Side-chain changes in a minibinder against the ribonuclease P protein component

Target, the ribonuclease P protein component from Bacillota: MKYLRIKKKKDFTRILRVGKRAHAQSLTIVWAPSDQTRFAVCVGKKYGKSVVRNRLKRLLREAFRSNAECLSIPCSVLLIPRAAKEYSYAAFARDVGKIFKREKLTAGHDEKPVGGECGVSPEVSEKEGV

Starting binder, 94 residues: QDNEELPGKEVTAEKRRGKYGIELIITVGGRKVNGSIIYSELQSEKSEKELDKIFQSLFEEFKKVNTVKEINEVADNFILKNLIPDFTKSVFDQ

Predicted starting complex, target first:
Amino acid sequence: MKYLRIKKKKDFTRILRVGKRAHAQSLTIVWAPSDQTRFAVCVGKKYGKSVVRNRLKRLLREAFRSNAECLSIPCSVLLIPRAAKEYSYAAFARDVGKIFKREKLTAGHDEKPVGGECGVSPEVSEKEGV
Amino acid sequence: QDNEELPGKEVTAEKRRGKYGIELIITVGGRKVNGSIIYSELQSEKSEKELDKIFQSLFEEFKKVNTVKEINEVADNFILKNLIPDFTKSVFDQ
């Protein structure tokens, strides 16, 4: 799925106002259908100093990117991490995938996922993060 | 339509403590305002008294609205005034 960054404050406020909340252990996603897939990572000052915040933003962008190819509908997505002492790309990537699957944002071929992750076949995921 | 009148102007508010933070559910004229839920999660470091004060102010603003357009304006202004400066720097200061 091709995607863009959210660039306009009105798009950002609209998503916060009308978007559906989906929670996982490491983050909350707020999402709404849109004409083009867009995302933002929401990392304010409560998450720490600049070095920590910049690393956190990078981890979240990578977690979104690794899951974005599995999106089957265009949507605007806010990634809101839970404040923690340490942050894990693997935890973020896992939880983004779980939310996308649970919210039915992934490929809509014939079956509902049963115990699977976004875009992951059982034989591929045996050693990867989860 | 942006000037649609509300079916009623009953404002209700419910505070829920969930696994991932405090959720506030506000309805205006029977319409749920979802934006309020995300703010309590984003502001989880604030004291409960501080959060109550912030949402009481928002609650009073919603009592004054008559149309769907006004609901959206109040919600957007609240987001921009109270939450967006923190996230705007993180999202748009690149």
């Amino acid at each position: 799925m091709k995607y863009l960054r959210i660039k306009k404050k009105k798009d950002f406020t609209r998503i916060l106002r009308v978007g559906k909340r989906a929670h996982a252990q490491s983050l909350t996603i707020v999402w709404a259908p849109s004409d083009q897939t867009r995302f933002a990572v929401c990392v304010g000052k409560k998450y720490g100093k600049s070095v920590v915040r910049n690393r956190l933003k990078r981890l979240l962008r990578e977690a979104f990117r690794s899951n974005a190819e599995c999106l089957s509908i265009p949507c605007s997505v806010l990634l809101i991490p839970r404040a923690a002492k340490e942050y894990s790309y693997a935890a973020f990537a896992r939880d983004v995938g779980k939310i996308f699957k649970r919210e039915k944002l992934t490929a809509g071929h014939d079956e509902k996922p049963v115990g699977g992750e976004c875009g992951v076949s059982p034989e591929v995921s045996e050693k990867e993060g989860v | 339509q942006d000037n649609e009148e509300l079916p009623g102007k009953e404002v209700t508010a419910e505070k829920r403590r969930g696994k991932y933070g405090i959720e506030l559910i506000i309805t205006v004229g029977g319409r749920k305002v979802n934006g309020s839920i995300i703010y309590s999660e984003l502001q989880s470091e604030k004291s409960e008294k501080e959060l109550d004060k912030i949402f009481q102010s928002l609650f009073e603003e919603f009592k004054k609205v008559n149309t769907v357009k006004e609901i959206n304006e109040v919600a957007d202004n609240f987001i921009l005034k109270n939450l967006i400066p923190d996230f705007t720097k993180s999202v748009f200061d690149q």

The site combines the target's nonpolar Phe12, Leu16, Val30 and Ile80 with many basic residues, including Lys9, Arg17, Arg21 and Lys46. All structures and outcomes here are computed predictions, not assay measurements.

Candidate 1 carries p.Asp76Ile in the binder's third helix. The starting design cannot be placed reliably on the target, so the aspartate's contacts are unknown. The change is predicted to be damaging and is dropped. Placement remains uncertain, leaving the result unexplained.

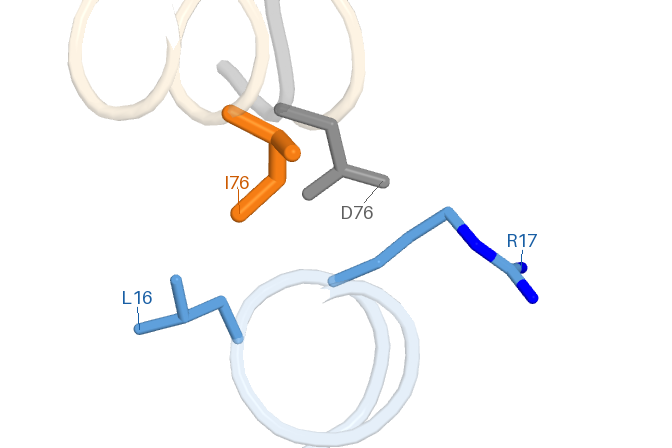
The p.Asp76Ile change near target Leu16 and Arg17, with the old side chain gray, the new one orange and target residues blue. Dashes in these pictures mark polar contacts in a single prediction; a bond that most other predictions lack is treated as absent in the text.

Candidate 2 pairs p.Ile79Asn in the third helix with p.Ile84Tyr in the following loop; neither isoleucine has known contacts. The calculation disfavors the pair, and no dependable arrangement emerges to explain why.

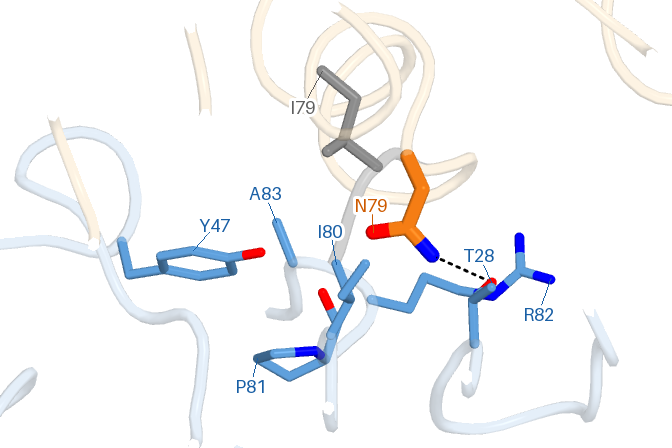
Overlay of p.Ile79Asn near target Thr28, Tyr47 and Ile80.

Candidate 3 combines p.Asn3Phe near the binder's amino terminus with p.Glu41Val in its first helix, again without known contacts. The pair is predicted to be tolerated but is not kept. The binder's position stays unresolved.

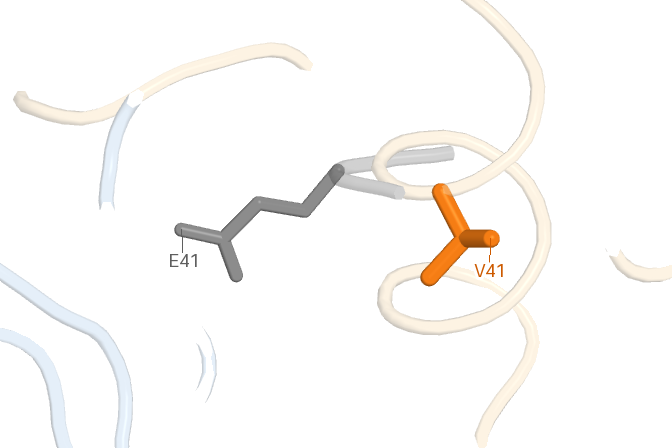
The p.Glu41Val change, with no target residue close enough to draw.

Candidate 4, p.Tyr20Phe, removes a hydroxyl from a loop residue whose partners are undetermined. By the model, binding is about equally likely, and the starting design stands. The complex is still too uncertain to interpret.

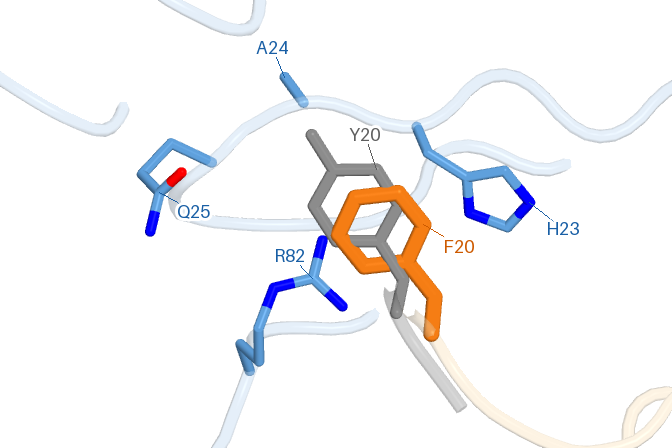
The p.Tyr20Phe change near target His23 and Arg82.

Candidate 5 introduces p.Asn34Asp in the third strand, p.Glu41Leu in the first helix and p.Thr88Trp in the fourth, all at positions without established contacts. It is strongly favored by the calculation and becomes the best design so far. The binder now has a defined placement: Asp34 forms a salt bridge with target Arg21, Leu41 grazes target Leu16 and Ile80, and Trp88 rests against target Lys9. Charge pairing and added nonpolar surface plausibly help, although this candidate cannot separate their contributions.

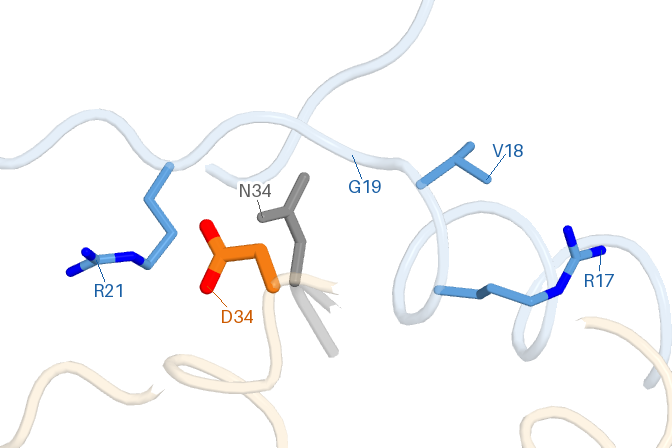
The p.Asn34Asp change near target Arg17 and Arg21.

Candidate 6 makes p.Lys89Arg in the fourth helix, where the lysine has no lasting target contact. The change is predicted to be advantageous and is carried forward. Arginine finds no steady partner either, and binder Ile38 loses its contact with target Leu16, so the contacts do not explain the gain.

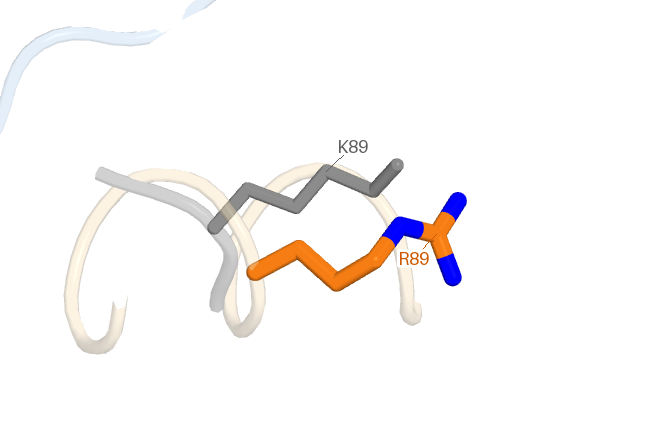
The p.Lys89Arg change, with no target residue within drawing range.

Candidate 7 joins p.Asp34Arg to p.Ser36Met in the first helix. Both old residues meet target Arg21, the aspartate through its salt bridge and the serine through packing. The model rates this candidate far less likely to bind, and it is discarded. Reliable placement is lost, possibly because one arginine now repels another, though the methionine may contribute.

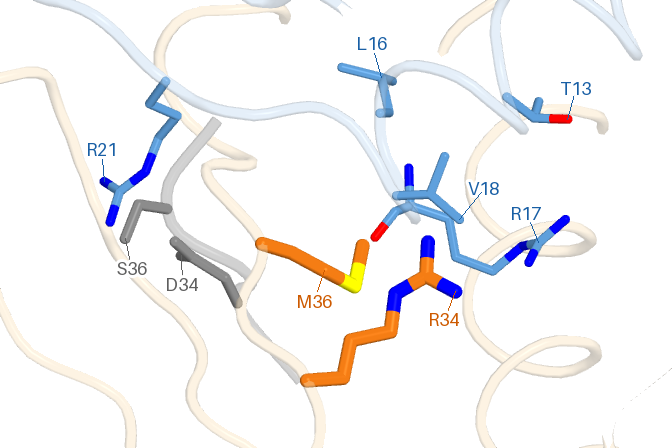
Overlay of p.Asp34Arg and p.Ser36Met near target Leu16, Arg17 and Arg21.

Candidate 8 has p.Leu83Met, at a loop position with no persistent target contact. The calculation is indifferent, and leucine stays. Methionine is similarly unengaged, which probably accounts for the tolerance.

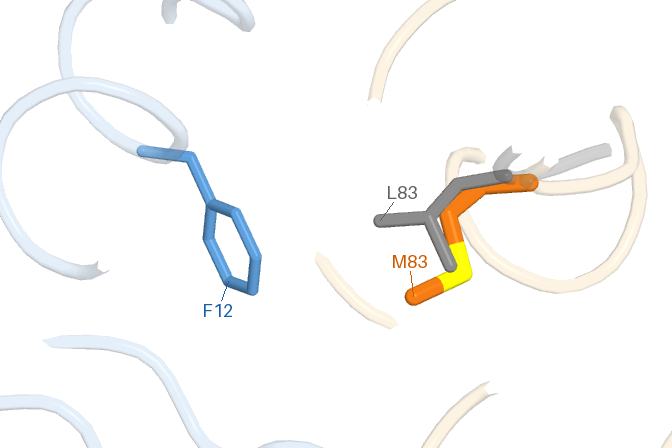
The p.Leu83Met change near target Phe12.

Candidate 9, p.Asp34Leu, replaces only the acid paired with target Arg21. It is predicted to be severely damaging, so aspartate is retained. Leucine merely brushes target Arg17; binder Phe87 gains contact with target Cys42, while binder Gln94 loses a backbone hydrogen bond to target Arg5. Since leucine is uncharged, the result suggests that losing the salt bridge is costly even without repulsion.

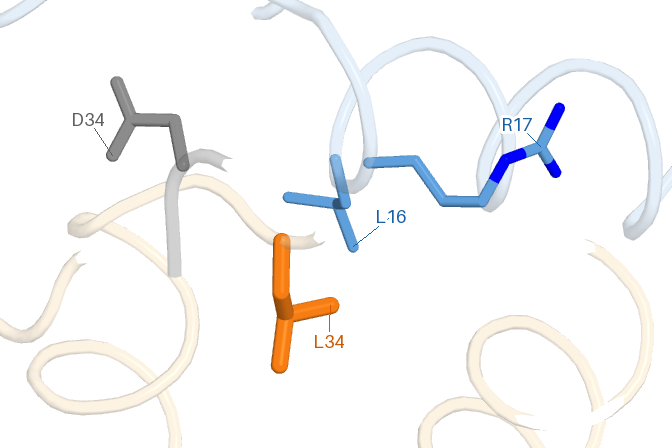
Overlay of p.Asp34Leu near target Leu16 and Arg17.

Candidate 10 applies p.Trp88Asn to a ring that now lies against target Lys9 and Phe12. The change is disfavored and set aside. Asparagine holds neither contact, although binder Phe87 reaches target Lys9. A small polar side chain probably cannot cover the lysine's hydrocarbon stem and the neighboring aromatic ring.

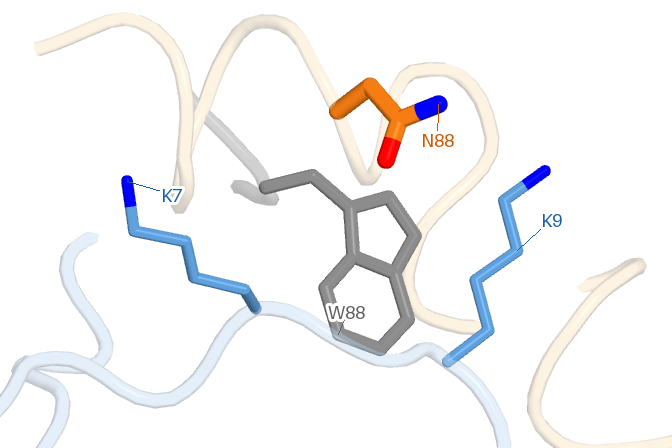
Overlay of p.Trp88Asn near target Lys7 and Lys9.

Candidate 11, p.Ile79Val, trims a third-helix residue touching target Thr13 and Leu16. By the model it is more likely to bind, and it becomes the best design so far. Valine keeps both contacts, binder Asp34 adds a backbone hydrogen bond to target Arg21, and binder Asp76 settles against target Thr13. The smaller side chain may let its neighbors sit closer.

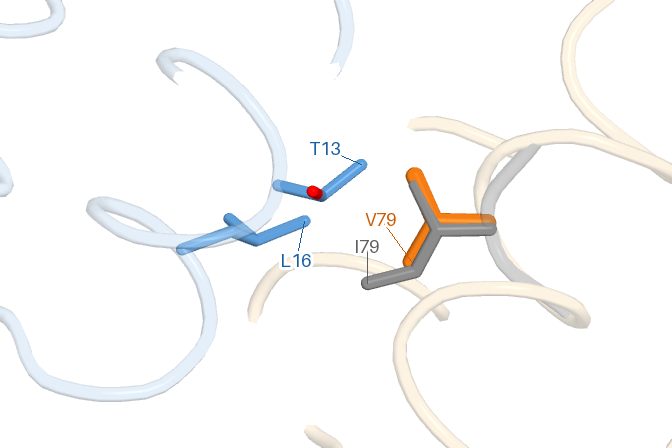
Overlay of p.Ile79Val near target Thr13 and Leu16.

Candidate 12 places p.Ser44Gln in the first helix, where serine leans on target Lys46. The calculation disfavors it, and serine remains. Glutamine hydrogen-bonds to target Tyr47 and the backbone of target Cys42, Gly44 and Lys46. However, binder Asp34 loses its packing and backbone hydrogen bond with target Arg21, and binder Leu41 trades target Phe12 for Ile80. The local gains seem to cost fit elsewhere.

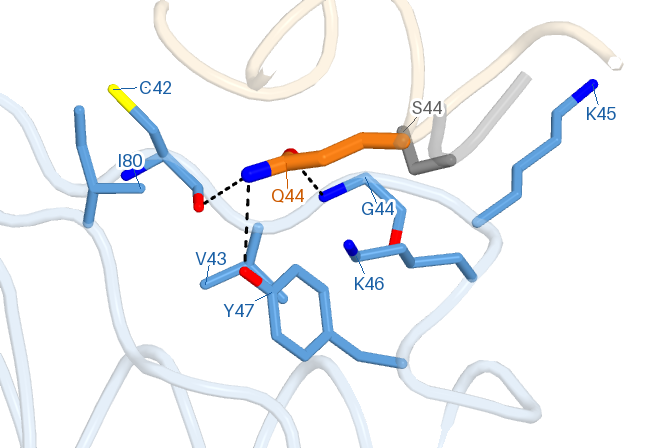
The p.Ser44Gln change near target Cys42, Gly44, Lys46 and Tyr47.

Candidate 13 combines p.Ser44Phe, p.Asp76Lys and p.Trp88Leu. Beforehand, the serine touches target Lys46, the aspartate meets target Thr13 and forms a salt bridge with target Arg17, and the tryptophan covers target Lys9 and Phe12. The set is predicted to be highly damaging and is dropped. The binder shifts: Phe44 lies against target residues including Cys42 and Tyr47, Leu88 keeps the tryptophan's partners, and Lys76 disengages. Charge reversal and added bulk are both plausible causes, but neither is isolated.

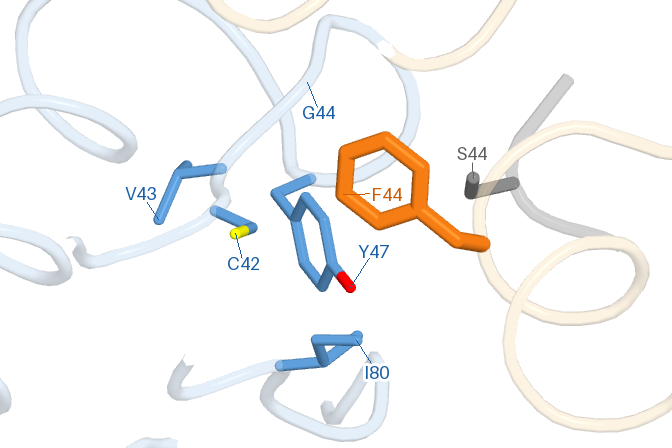
Overlay of p.Ser44Phe near target Cys42, Tyr47 and Ile80.

Candidate 14, p.Ile37Leu, alters a first-helix residue nestled among target Leu16, Arg21, Val30 and Ile80. Binding becomes much less likely by the model, so isoleucine is kept. Leucine misses target Ile80, binder Tyr20 leaves target Arg82, and binder Asp34 loosens its contact with target Arg21. The two side chains are isomers, so this patch appears to select for shape as well as hydrophobicity.

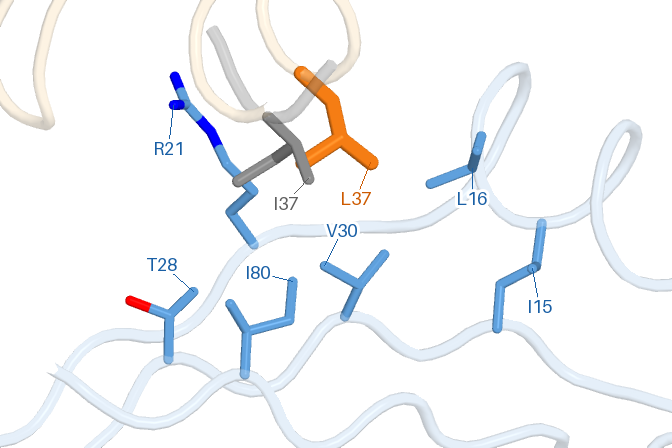
The p.Ile37Leu change among target Leu16, Arg21, Val30 and Ile80.

Candidate 15 couples p.Asp76Glu, facing target Thr13 and Arg17, with p.Phe92Tyr, where a fourth-helix ring lies along target Ile6 through Lys9. The pair is strongly disfavored and not adopted. Glutamate keeps the salt bridge but not the packing, and tyrosine only skims target Ile6 and Lys7. Either the longer acid or the added hydroxyl could disturb a close fit.

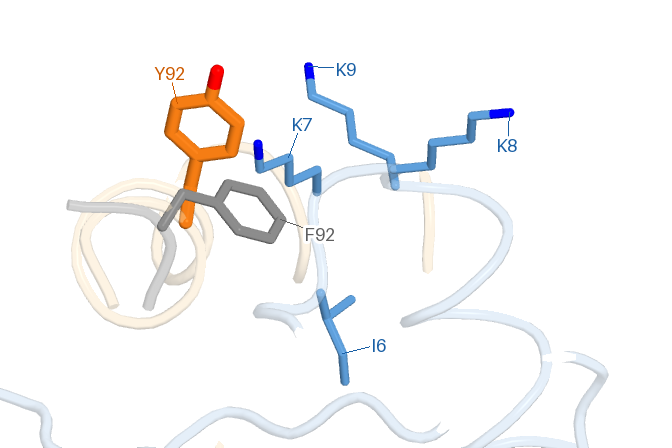
The p.Phe92Tyr change beside target Ile6, Lys7, Lys8 and Lys9.

Candidate 16 brings together p.Lys32Ile, p.Ser44Trp and p.Trp88Tyr. The third-strand lysine has no regular partner, the serine meets target Lys46, and the tryptophan meets target Lys9 and Phe12. The predicted damage is large, and none is retained. Ile32 stays unengaged, Trp44 touches target Lys46, and Tyr88 keeps only target Lys9. Binder contacts with target Arg21 and Arg82 also diminish, suggesting a poorer fit that cannot be assigned to one change.

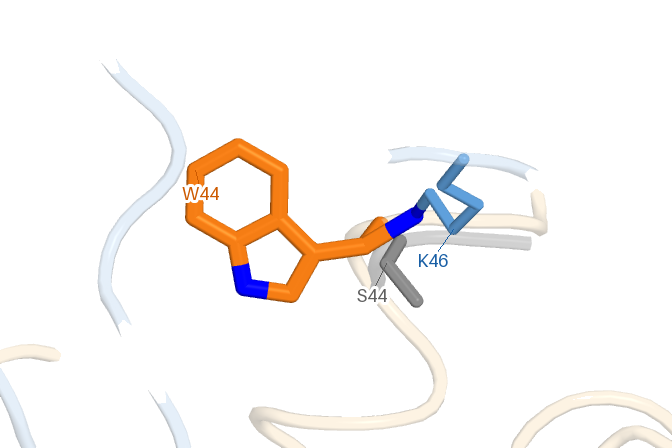
Overlay of p.Ser44Trp near target Lys46.

Candidate 17 pairs p.Ser44Gly, at the contact with target Lys46, with p.Ile84Ser, at a loop position lacking steady contacts. The calculation favors it, making it the best design so far. Gly44 lightly touches target Lys45 and Lys46, and Ser84 has no stable partner. Binder Ser40 gains a backbone hydrogen bond to target Lys46, and binder Asp93 gains salt bridges with target Arg5 and Arg61. Reduced bulk may allow a closer approach, though either change could be responsible.

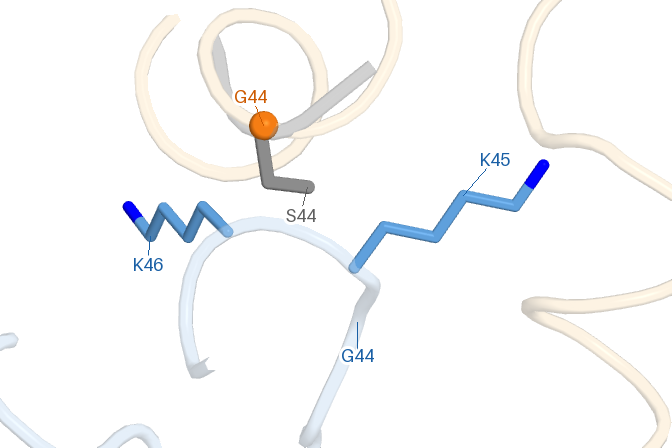
The p.Ser44Gly change near target Gly44, Lys45 and Lys46.

Candidate 18, p.Leu80Val, shortens a third-helix side chain resting on target Lys9 and Thr13. It is predicted to be tolerated but is not carried forward. Valine touches only the lysine, suggesting that this position's contact with the threonine is dispensable.

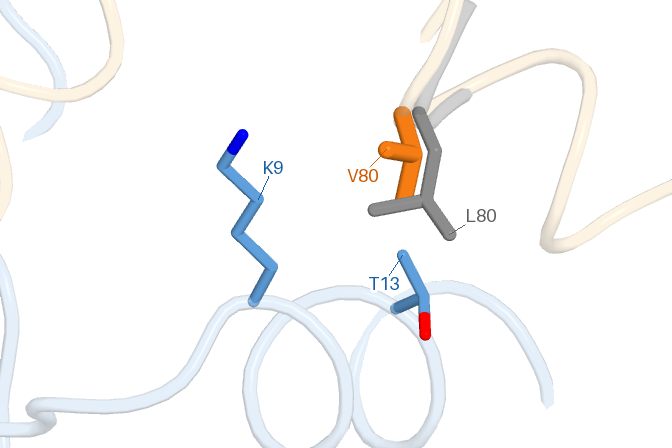
The p.Leu80Val change near target Lys9 and Thr13.

The best design overall is candidate 17, which the model finds far more likely to bind than the start and places with confidence. It carries p.Asn34Asp, p.Glu41Leu, p.Ser44Gly, p.Ile79Val, p.Ile84Ser, p.Thr88Trp and p.Lys89Arg.

Final sequence: QDNEELPGKEVTAEKRRGKYGIELIITVGGRKVDGSIIYSLLQGEKSEKELDKIFQSLFEEFKKVNTVKEINEVADNFVLKNLSPDFWRSVFDQ

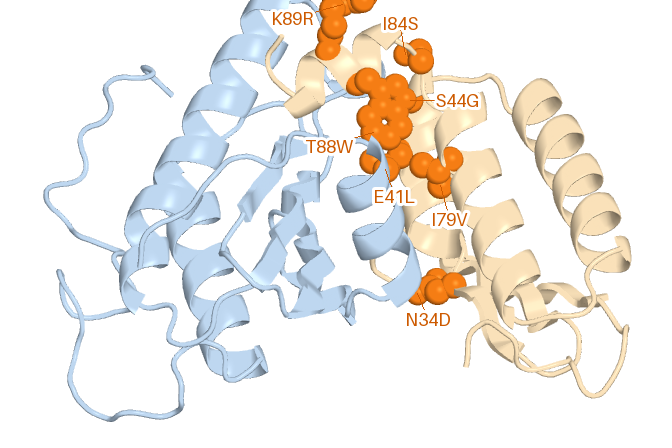
The whole final complex, with the target pale blue, the binder pale orange and side chains that differ from the start as orange spheres.

Against this target, the predictions favor closely fitted nonpolar side chains flanked by acids. The clearest support is for binder Asp34 opposite target Arg21, the beta-branched Ile37 against target Leu16 and Val30, the compact Val79 against target Thr13 and Leu16, and the broad Trp88 ring over target Lys9 and Phe12. Combined changes also support keeping binder Asp76 beside target Arg17 and Phe92 along target Ile6 through Lys9. In the final model, binder Leu41, Phe87 and Val91 surround target Phe12, while binder Asp86 and Asp93 pair with basic residues, though their individual contributions are unknown.

The predictions also favor a very small residue at binder position 44, since every candidate that enlarges it fares worse, even with extra hydrogen bonds. They argue against removing the acid at 34, moving the branch at 37 or making 88 small and polar, while leaving room for conservative nonpolar changes at binder positions 80 and 83.